User: What chemical problem does this site on the Weissella metal-sulfur cluster biosynthetic enzyme pose for a nanobody?

Advisor: It mixes small helical alanines with charged side chains and exposed backbone, so a binder must cover apolar surface without stranding polar groups. All structures and binding effects here are computed, with no experimental test.

User: These are the sequences, both numbered sequentially rather than by an antibody scheme.

Target: MLLRAEIAARLATVEDPELRCDIVALGLIYNIEVVNQQAIITLTWTMLGCPLTDLLEKRIRRAVLASSAIELVAFRVVWTPRWHKDMMTPYAKMLLGVK

Starting nanobody: QVQLVESGGGLVQAGGSLRLSCAASGFTGPVWRMEWYRQAPGKEREGLALILDPGHGTRYADSVKGRFTISRDNAKNTVYLQMNSLKPEDTAVYYCNVYTVSESGPIENYWGQGTQVTVSA

Structure prediction before any mutation:
Amino acid sequence: MLLRAEIAARLATVEDPELRCDIVALGLIYNIEVVNQQAIITLTWTMLGCPLTDLLEKRIRRAVLASSAIELVAFRVVWTPRWHKDMMTPYAKMLLGVK
Amino acid sequence: QVQLVESGGGLVQAGGSLRLSCAASGFTGPVWRMEWYRQAPGKEREGLALILDPGHGTRYADSVKGRFTISRDNAKNTVYLQMNSLKPEDTAVYYCNVYTVSESGPIENYWGQGTQVTVSA
């Protein structure tokens, strides 16, 4: 539990560069698992073919690997449940002008 | 069993200060992110400030930057909002929201019941 919380805090330092809002507040992170010093990040994107996915995955990997307890990062990109705007926190909705 | 209790609200004159507290209890996992929000009558709830643990930084809404300061006391499992230079437009119910994790599953967050802040001209 403590290591999962550290990883969550590190993920919250990663912002979408266009929206200037962290990926946790955007509702993109569905799960965090730690198995044998590997962090498995289950996440989604707002649409297929998002041009920022490679950049954001690099930033996520860098943020999570800054933890000395993690040696590897794996991503599980999922599309179920489908992302929608109500998965954003009220903070993210306010920043983006979404009602 | 999870409880978030905001306190420190009240009536204050414009230009004054208040310090809000949000005491968190009953969590089985670590609290790693804490946020302050407010909601005025007839308006949408707005985010004001957040703090990440362990010391991964803070962020503020432009409307309160320079006037409000978020902090936490890990020993008391409590987050604070120091509000200075208060204005009548700061009148609202103030809520805390905290994030935790369990052993597995999604990230969870919990809301407090709120504390009223009223700023008179």

How do they meet?

Advisor: The binder's W32 covers target A5, A8 and A9, while its R33 and R59 form salt bridges with target D22 and E15. Its framework meets target P90 and Y91, and CDR3 reaches target R4. Each mutant is compared with the parent, the best design so far.

User: What happens with L52->S and S104->Q?

Advisor: Computed binding goes down sharply. In the parent, L52 in CDR2 rests on target A12, and S104 in CDR3 grazes target R4. The mutant cannot be placed reliably. Losing leucine's apolar cover may matter, but the changes are not separated.

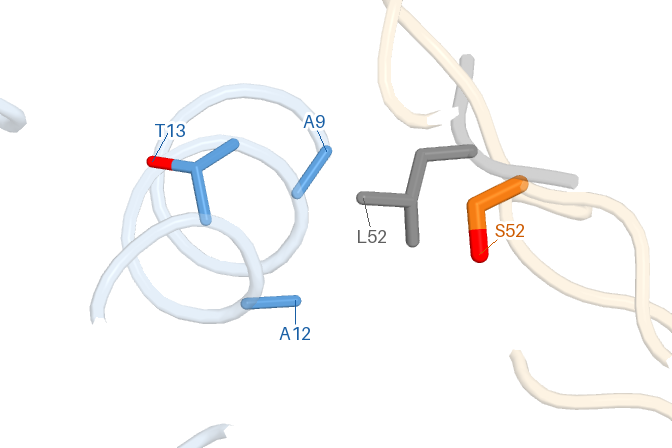
L52->S near target A9, A12 and T13, with the old side chain gray, the new one orange and target residues blue. Only one of the repeated predictions is pictured each time, with dashes for its possible hydrogen bonds; the text goes by what most predictions agree on, which may be fewer bonds.

User: And V101->M, in CDR3?

Advisor: This mutant is predicted to bind better and becomes the parent. Methionine keeps valine's contacts with target R4 and A5 and adds A8, suggesting that a longer, flexible chain suits this helix. The binder's E46 also gains contact with target M94.

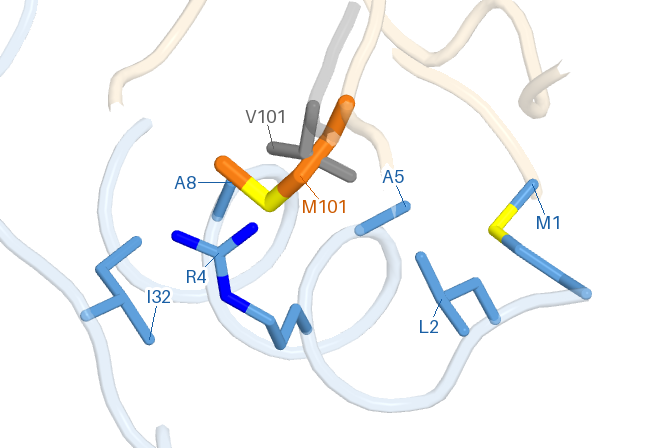
V101->M with target R4, A5, A8 and I32.

User: What about P54->D, in CDR2?

Advisor: It is expected to be a weaker binder. Proline lies against target M1, whereas aspartate only brushes M1 and E6. Trading apolar contact for a charge near another acid may outweigh the new contacts made by the binder's D53 and R59.

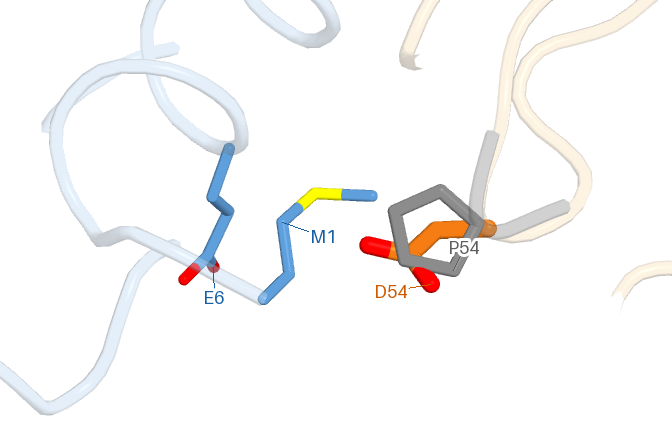
P54->D with target M1 and E6.

User: How do S102->T and G105->I fare in CDR3?

Advisor: Computed binding goes down. Threonine preserves the backbone hydrogen bond to target R4, but isoleucine loses the one glycine made, and the binder's M101 leaves target A8. The loop may need glycine's flexibility.

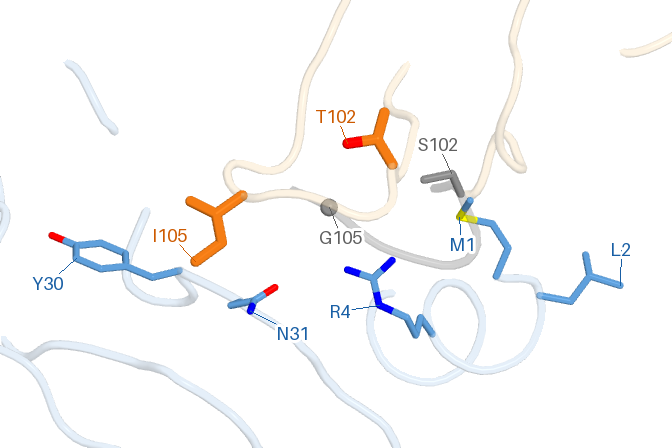
S102->T and G105->I near target R4, Y30 and N31.

User: Suppose L50->V comes with G105->E?

Advisor: The mutant is predicted to bind much worse. In CDR2, valine still meets target Y91 as leucine did. Glutamate only skims target R4, losing glycine's backbone hydrogen bond without forming a salt bridge. Either change could contribute.

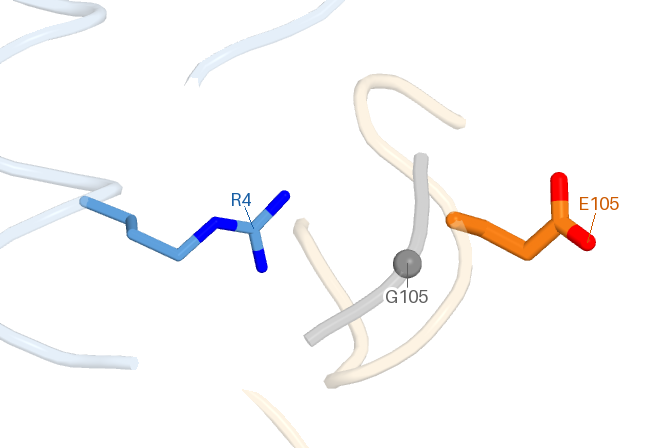
G105->E beside target R4.

User: What do L50->W and L52->A do?

Advisor: Computed binding goes down steeply. The leucines touched target Y91 and A12, respectively, and no dependable complex emerges without them. Tryptophan may crowd one spot while alanine underfills the other.

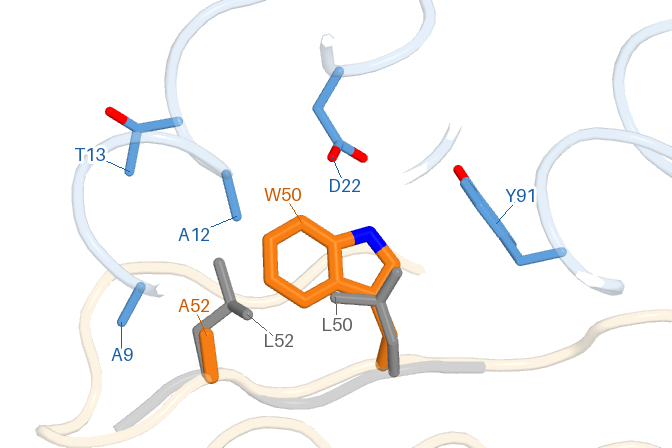
L50->W and L52->A with target A12, D22 and Y91.

User: And L50->I with L52->Y?

Advisor: A far weaker binder is expected. The binding position is uncertain, so it is unknown what replaces the contacts with target Y91 and A12. Isoleucine branches closer to the backbone and tyrosine is larger, and either could spoil the fit.

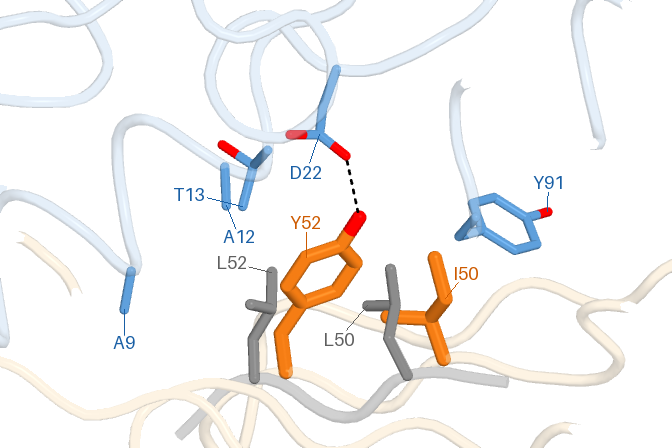
L50->I and L52->Y near target A12, T13 and Y91.

User: How about L52->M and D53->L?

Advisor: This pair is predicted to bind much worse. Beside the L52 contact with target A12, the binder's D53 lightly touched target M1 and A9. The mutant has no trustworthy placement, so apolar character alone seems insufficient in this part of CDR2.

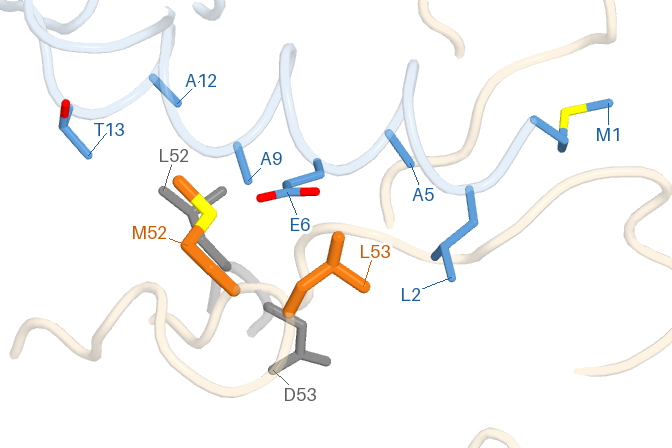
L52->M and D53->L with target M1, A9 and A12.

User: What follows from P30->S and D53->S?

Advisor: Computed binding goes up, and both changes enter the parent. In CDR1, S30 gives up proline's contact with target A5 but keeps M1 and L2, adding a hydrogen bond to the L2 backbone. S53 sits closer against target M1 than aspartate did, and the binder's W32 gains target V24. Either serine could be responsible.

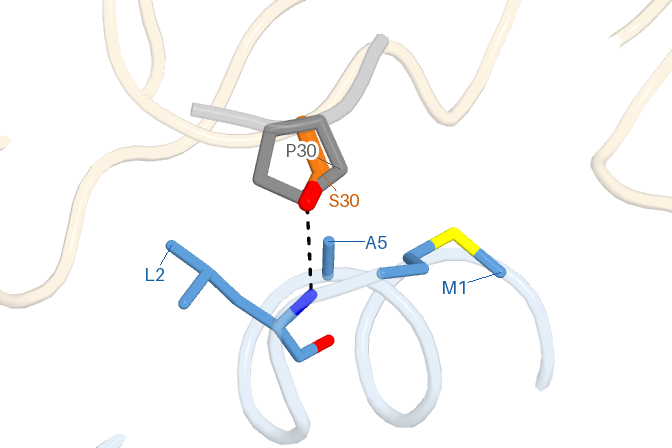
P30->S with target M1, L2 and A5.

User: What if the changes are L52->F and S53->W?

Advisor: The mutant is expected to be a much weaker binder. The old residues lay against target A12 and M1, while the new ones yield no credible arrangement. Neighboring aromatic rings may be too bulky for this helix face.

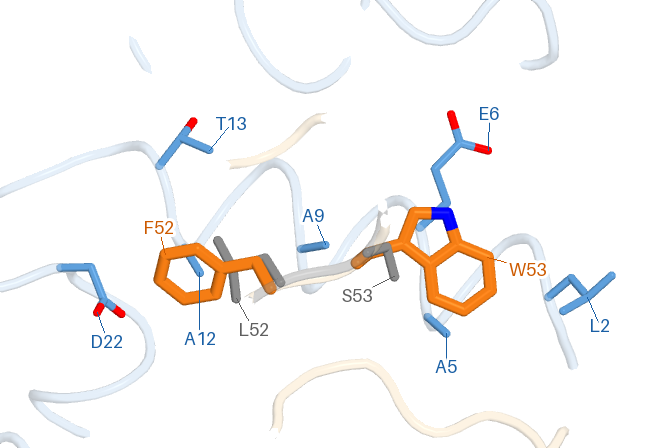
L52->F and S53->W near target A5, A9 and A12.

User: And E46->Y with P106->S?

Advisor: It is predicted to bind better, and both changes carry forward. At this framework position, glutamate only grazed target M94, whereas tyrosine lies against it, a good match for methionine. In CDR3, proline had no lasting contact, and serine just reaches target Y30 and N31.

The backbone of the binder's S104 and G105 now hydrogen-bonds to target N31, and G105 also pairs with the target I32 backbone. In exchange, the binder's Y37, Y99 and S102 lose a hydrogen bond to target Y91, contact with T89 and a hydrogen bond to R4, respectively. Removing proline may let the loop settle against the strand, though neither change is isolated.

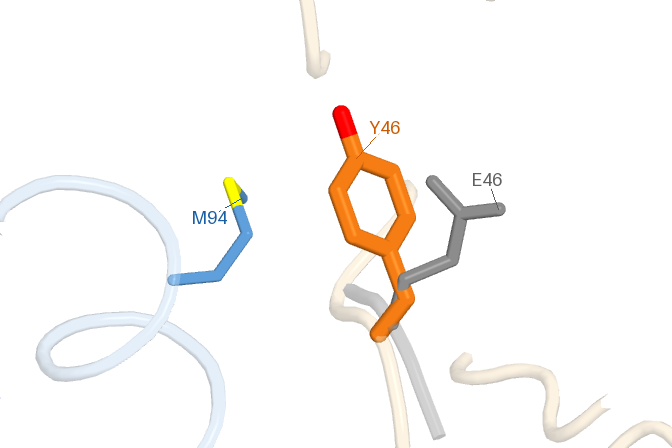
E46->Y beside target M94.

User: What comes of S104->N and I107->F in CDR3?

Advisor: Computed binding goes down. Position 104 keeps its backbone bond to target N31. Isoleucine touched target V24 and I29, and phenylalanine adds A8 and I32, so the contacts do not explain the decline.

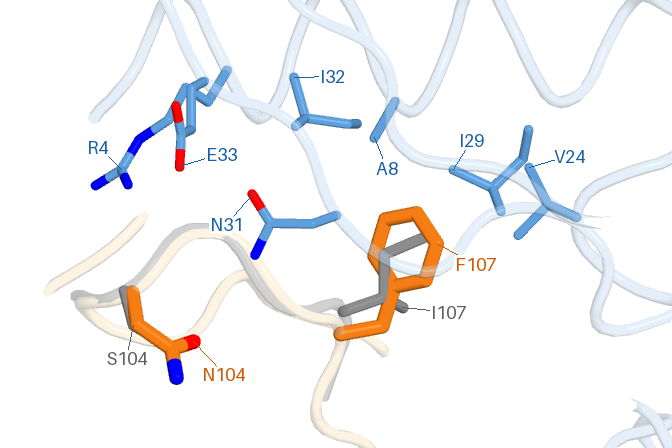
S104->N and I107->F with target V24, I29, N31 and I32.

User: And I107->M alone?

Advisor: It is predicted to bind worse. Methionine retains target V24 and I29 and adds I32. Isoleucine's compact, branched shape may suit this apolar patch better than a longer reach.

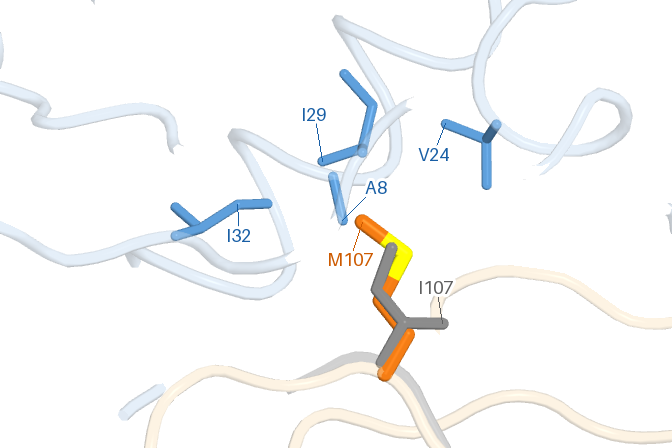
I107->M with target V24, I29 and I32.

User: What does L50->D do?

Advisor: Computed binding goes down a long way. In this parent, leucine only brushes target D22, and aspartate makes no stable contact. The binder's H56 loses target T13, and its R59 loses a hydrogen bond to the target A12 backbone. An acid near D22 may be repelled, or leucine may support the surrounding side chains.

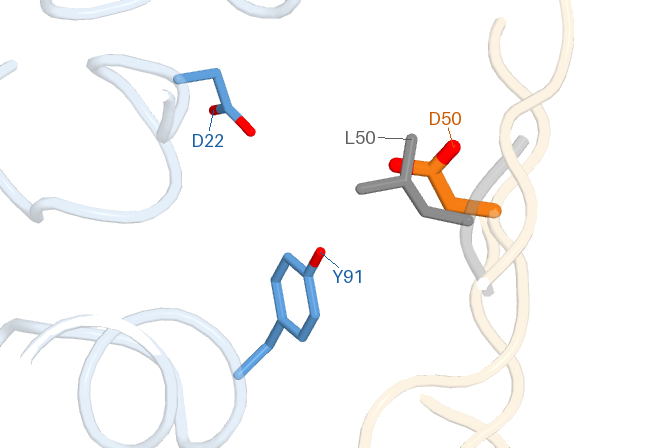
L50->D with target D22 and Y91.

User: How do M101->F and E103->W compare in CDR3?

Advisor: A much weaker binder is expected. Phenylalanine adds target A8 to methionine's R4, A5 and I32, but tryptophan loses glutamate's backbone bond to target R4. The binder's W32, H56 and I107 lose target A9, T13 and V24, respectively, suggesting that the added bulk shifts the interface.

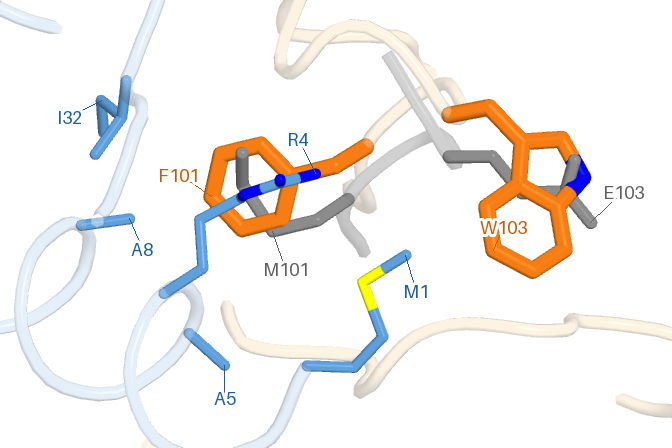
M101->F and E103->W with target R4, A5, A8 and I32.

User: What about L50->F with Y99->K?

Advisor: The mutant is predicted to bind far worse. Phenylalanine reaches target Y91, while lysine in CDR3 only skims target T89, as tyrosine did. The binder's H56 loses target T13, and its R59 loses both the A12 hydrogen bond and a salt bridge to target D22. Similar losses with L50->D suggest that leucine helps position CDR2.

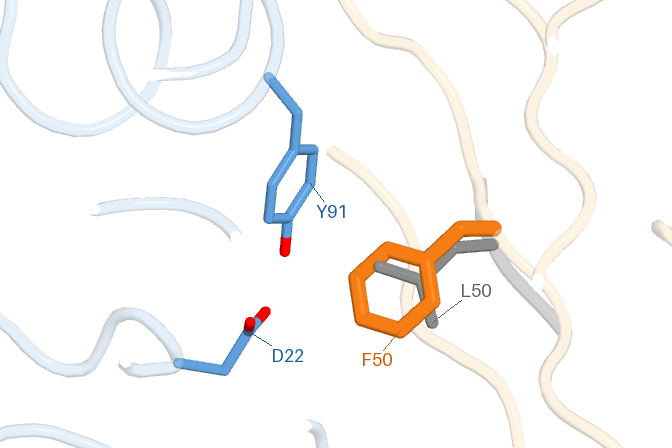
L50->F with target D22 and Y91.

User: And S104->E?

Advisor: Computed binding stays about level, so the parent is kept. The bond to target N31 survives, presumably because it uses the binder's backbone rather than its side chain.

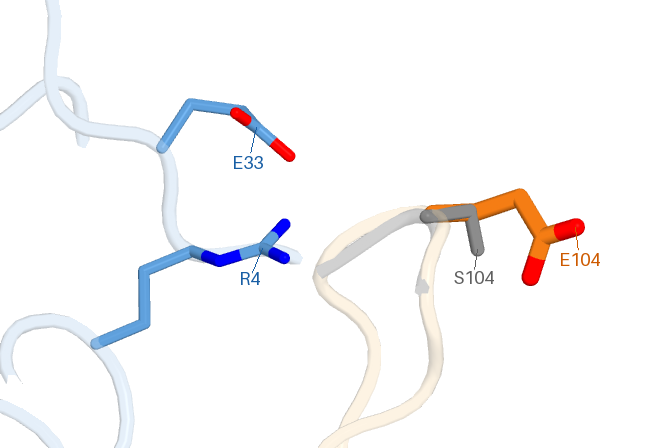
S104->E near target R4 and E33.

User: What happens with S53->D and S104->L?

Advisor: It is expected to be a weaker binder. Position 53 still grazes target A9, and position 104 still bonds to target N31, but the binder's H56 loses A9. The restored charge or a poorly buried leucine could be the cause.

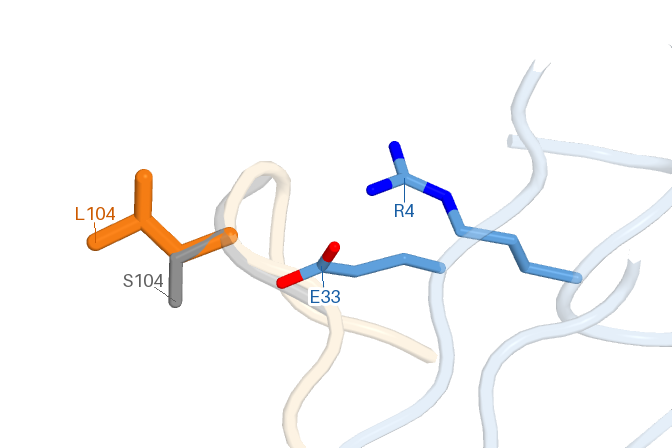
S104->L near target R4 and E33.

User: Which design comes out best overall?

Advisor: The one carrying P30->S, E46->Y, D53->S, V101->M and P106->S. It is predicted to bind far better than the start, with a confidently modeled interface.

Final nanobody: QVQLVESGGGLVQAGGSLRLSCAASGFTGSVWRMEWYRQAPGKERYGLALILSPGHGTRYADSVKGRFTISRDNAKNTVYLQMNSLKPEDTAVYYCNVYTMSESGSIENYWGQGTQVTVSA

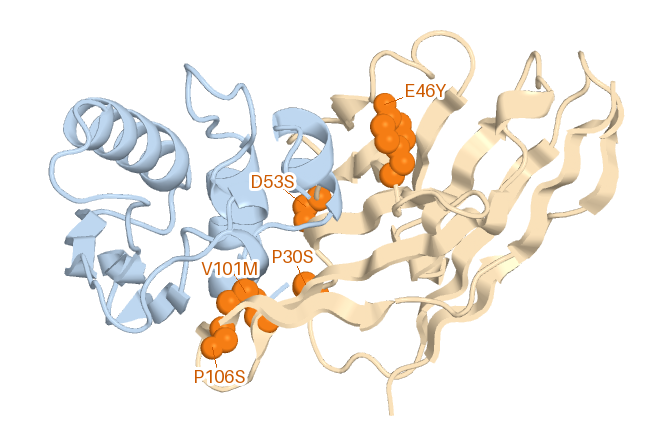
The final complex, with the target pale blue, the binder pale orange and side chains that differ from the start as orange spheres.

User: So what does this target want from a binder?

Advisor: The predictions favor fitted apolar cover on the target's helix, with the binder's W32 over A5, A8 and A9, its flexible M101 by R4 and A5, and its L52 on A12. The binder's H56 lies along target A9, R10 and T13 and hydrogen-bonds to E6, while its R33 and R59 supply positive charge for target D22 and E15.

Framework aromatics Y37, W111 and Y46 cover the target's P90, Y91 and M94 patch. CDR3 offers backbone hydrogen bonds to target R4, N31 and I32, with glycine favored at 105 and branched I107 against target V24 and I29. Serines at binder positions 30, 53 and 106 belong to the favored combinations.

The predictions argue against replacing the binder's L50, L52 or G105, although L52 and G105 only ever change in pairs with other positions. They also disfavor aspartate at 50 or 54, methionine at 107, and paired bulky rings in CDR2 or CDR3. Extra contacts alone do not reliably raise computed binding.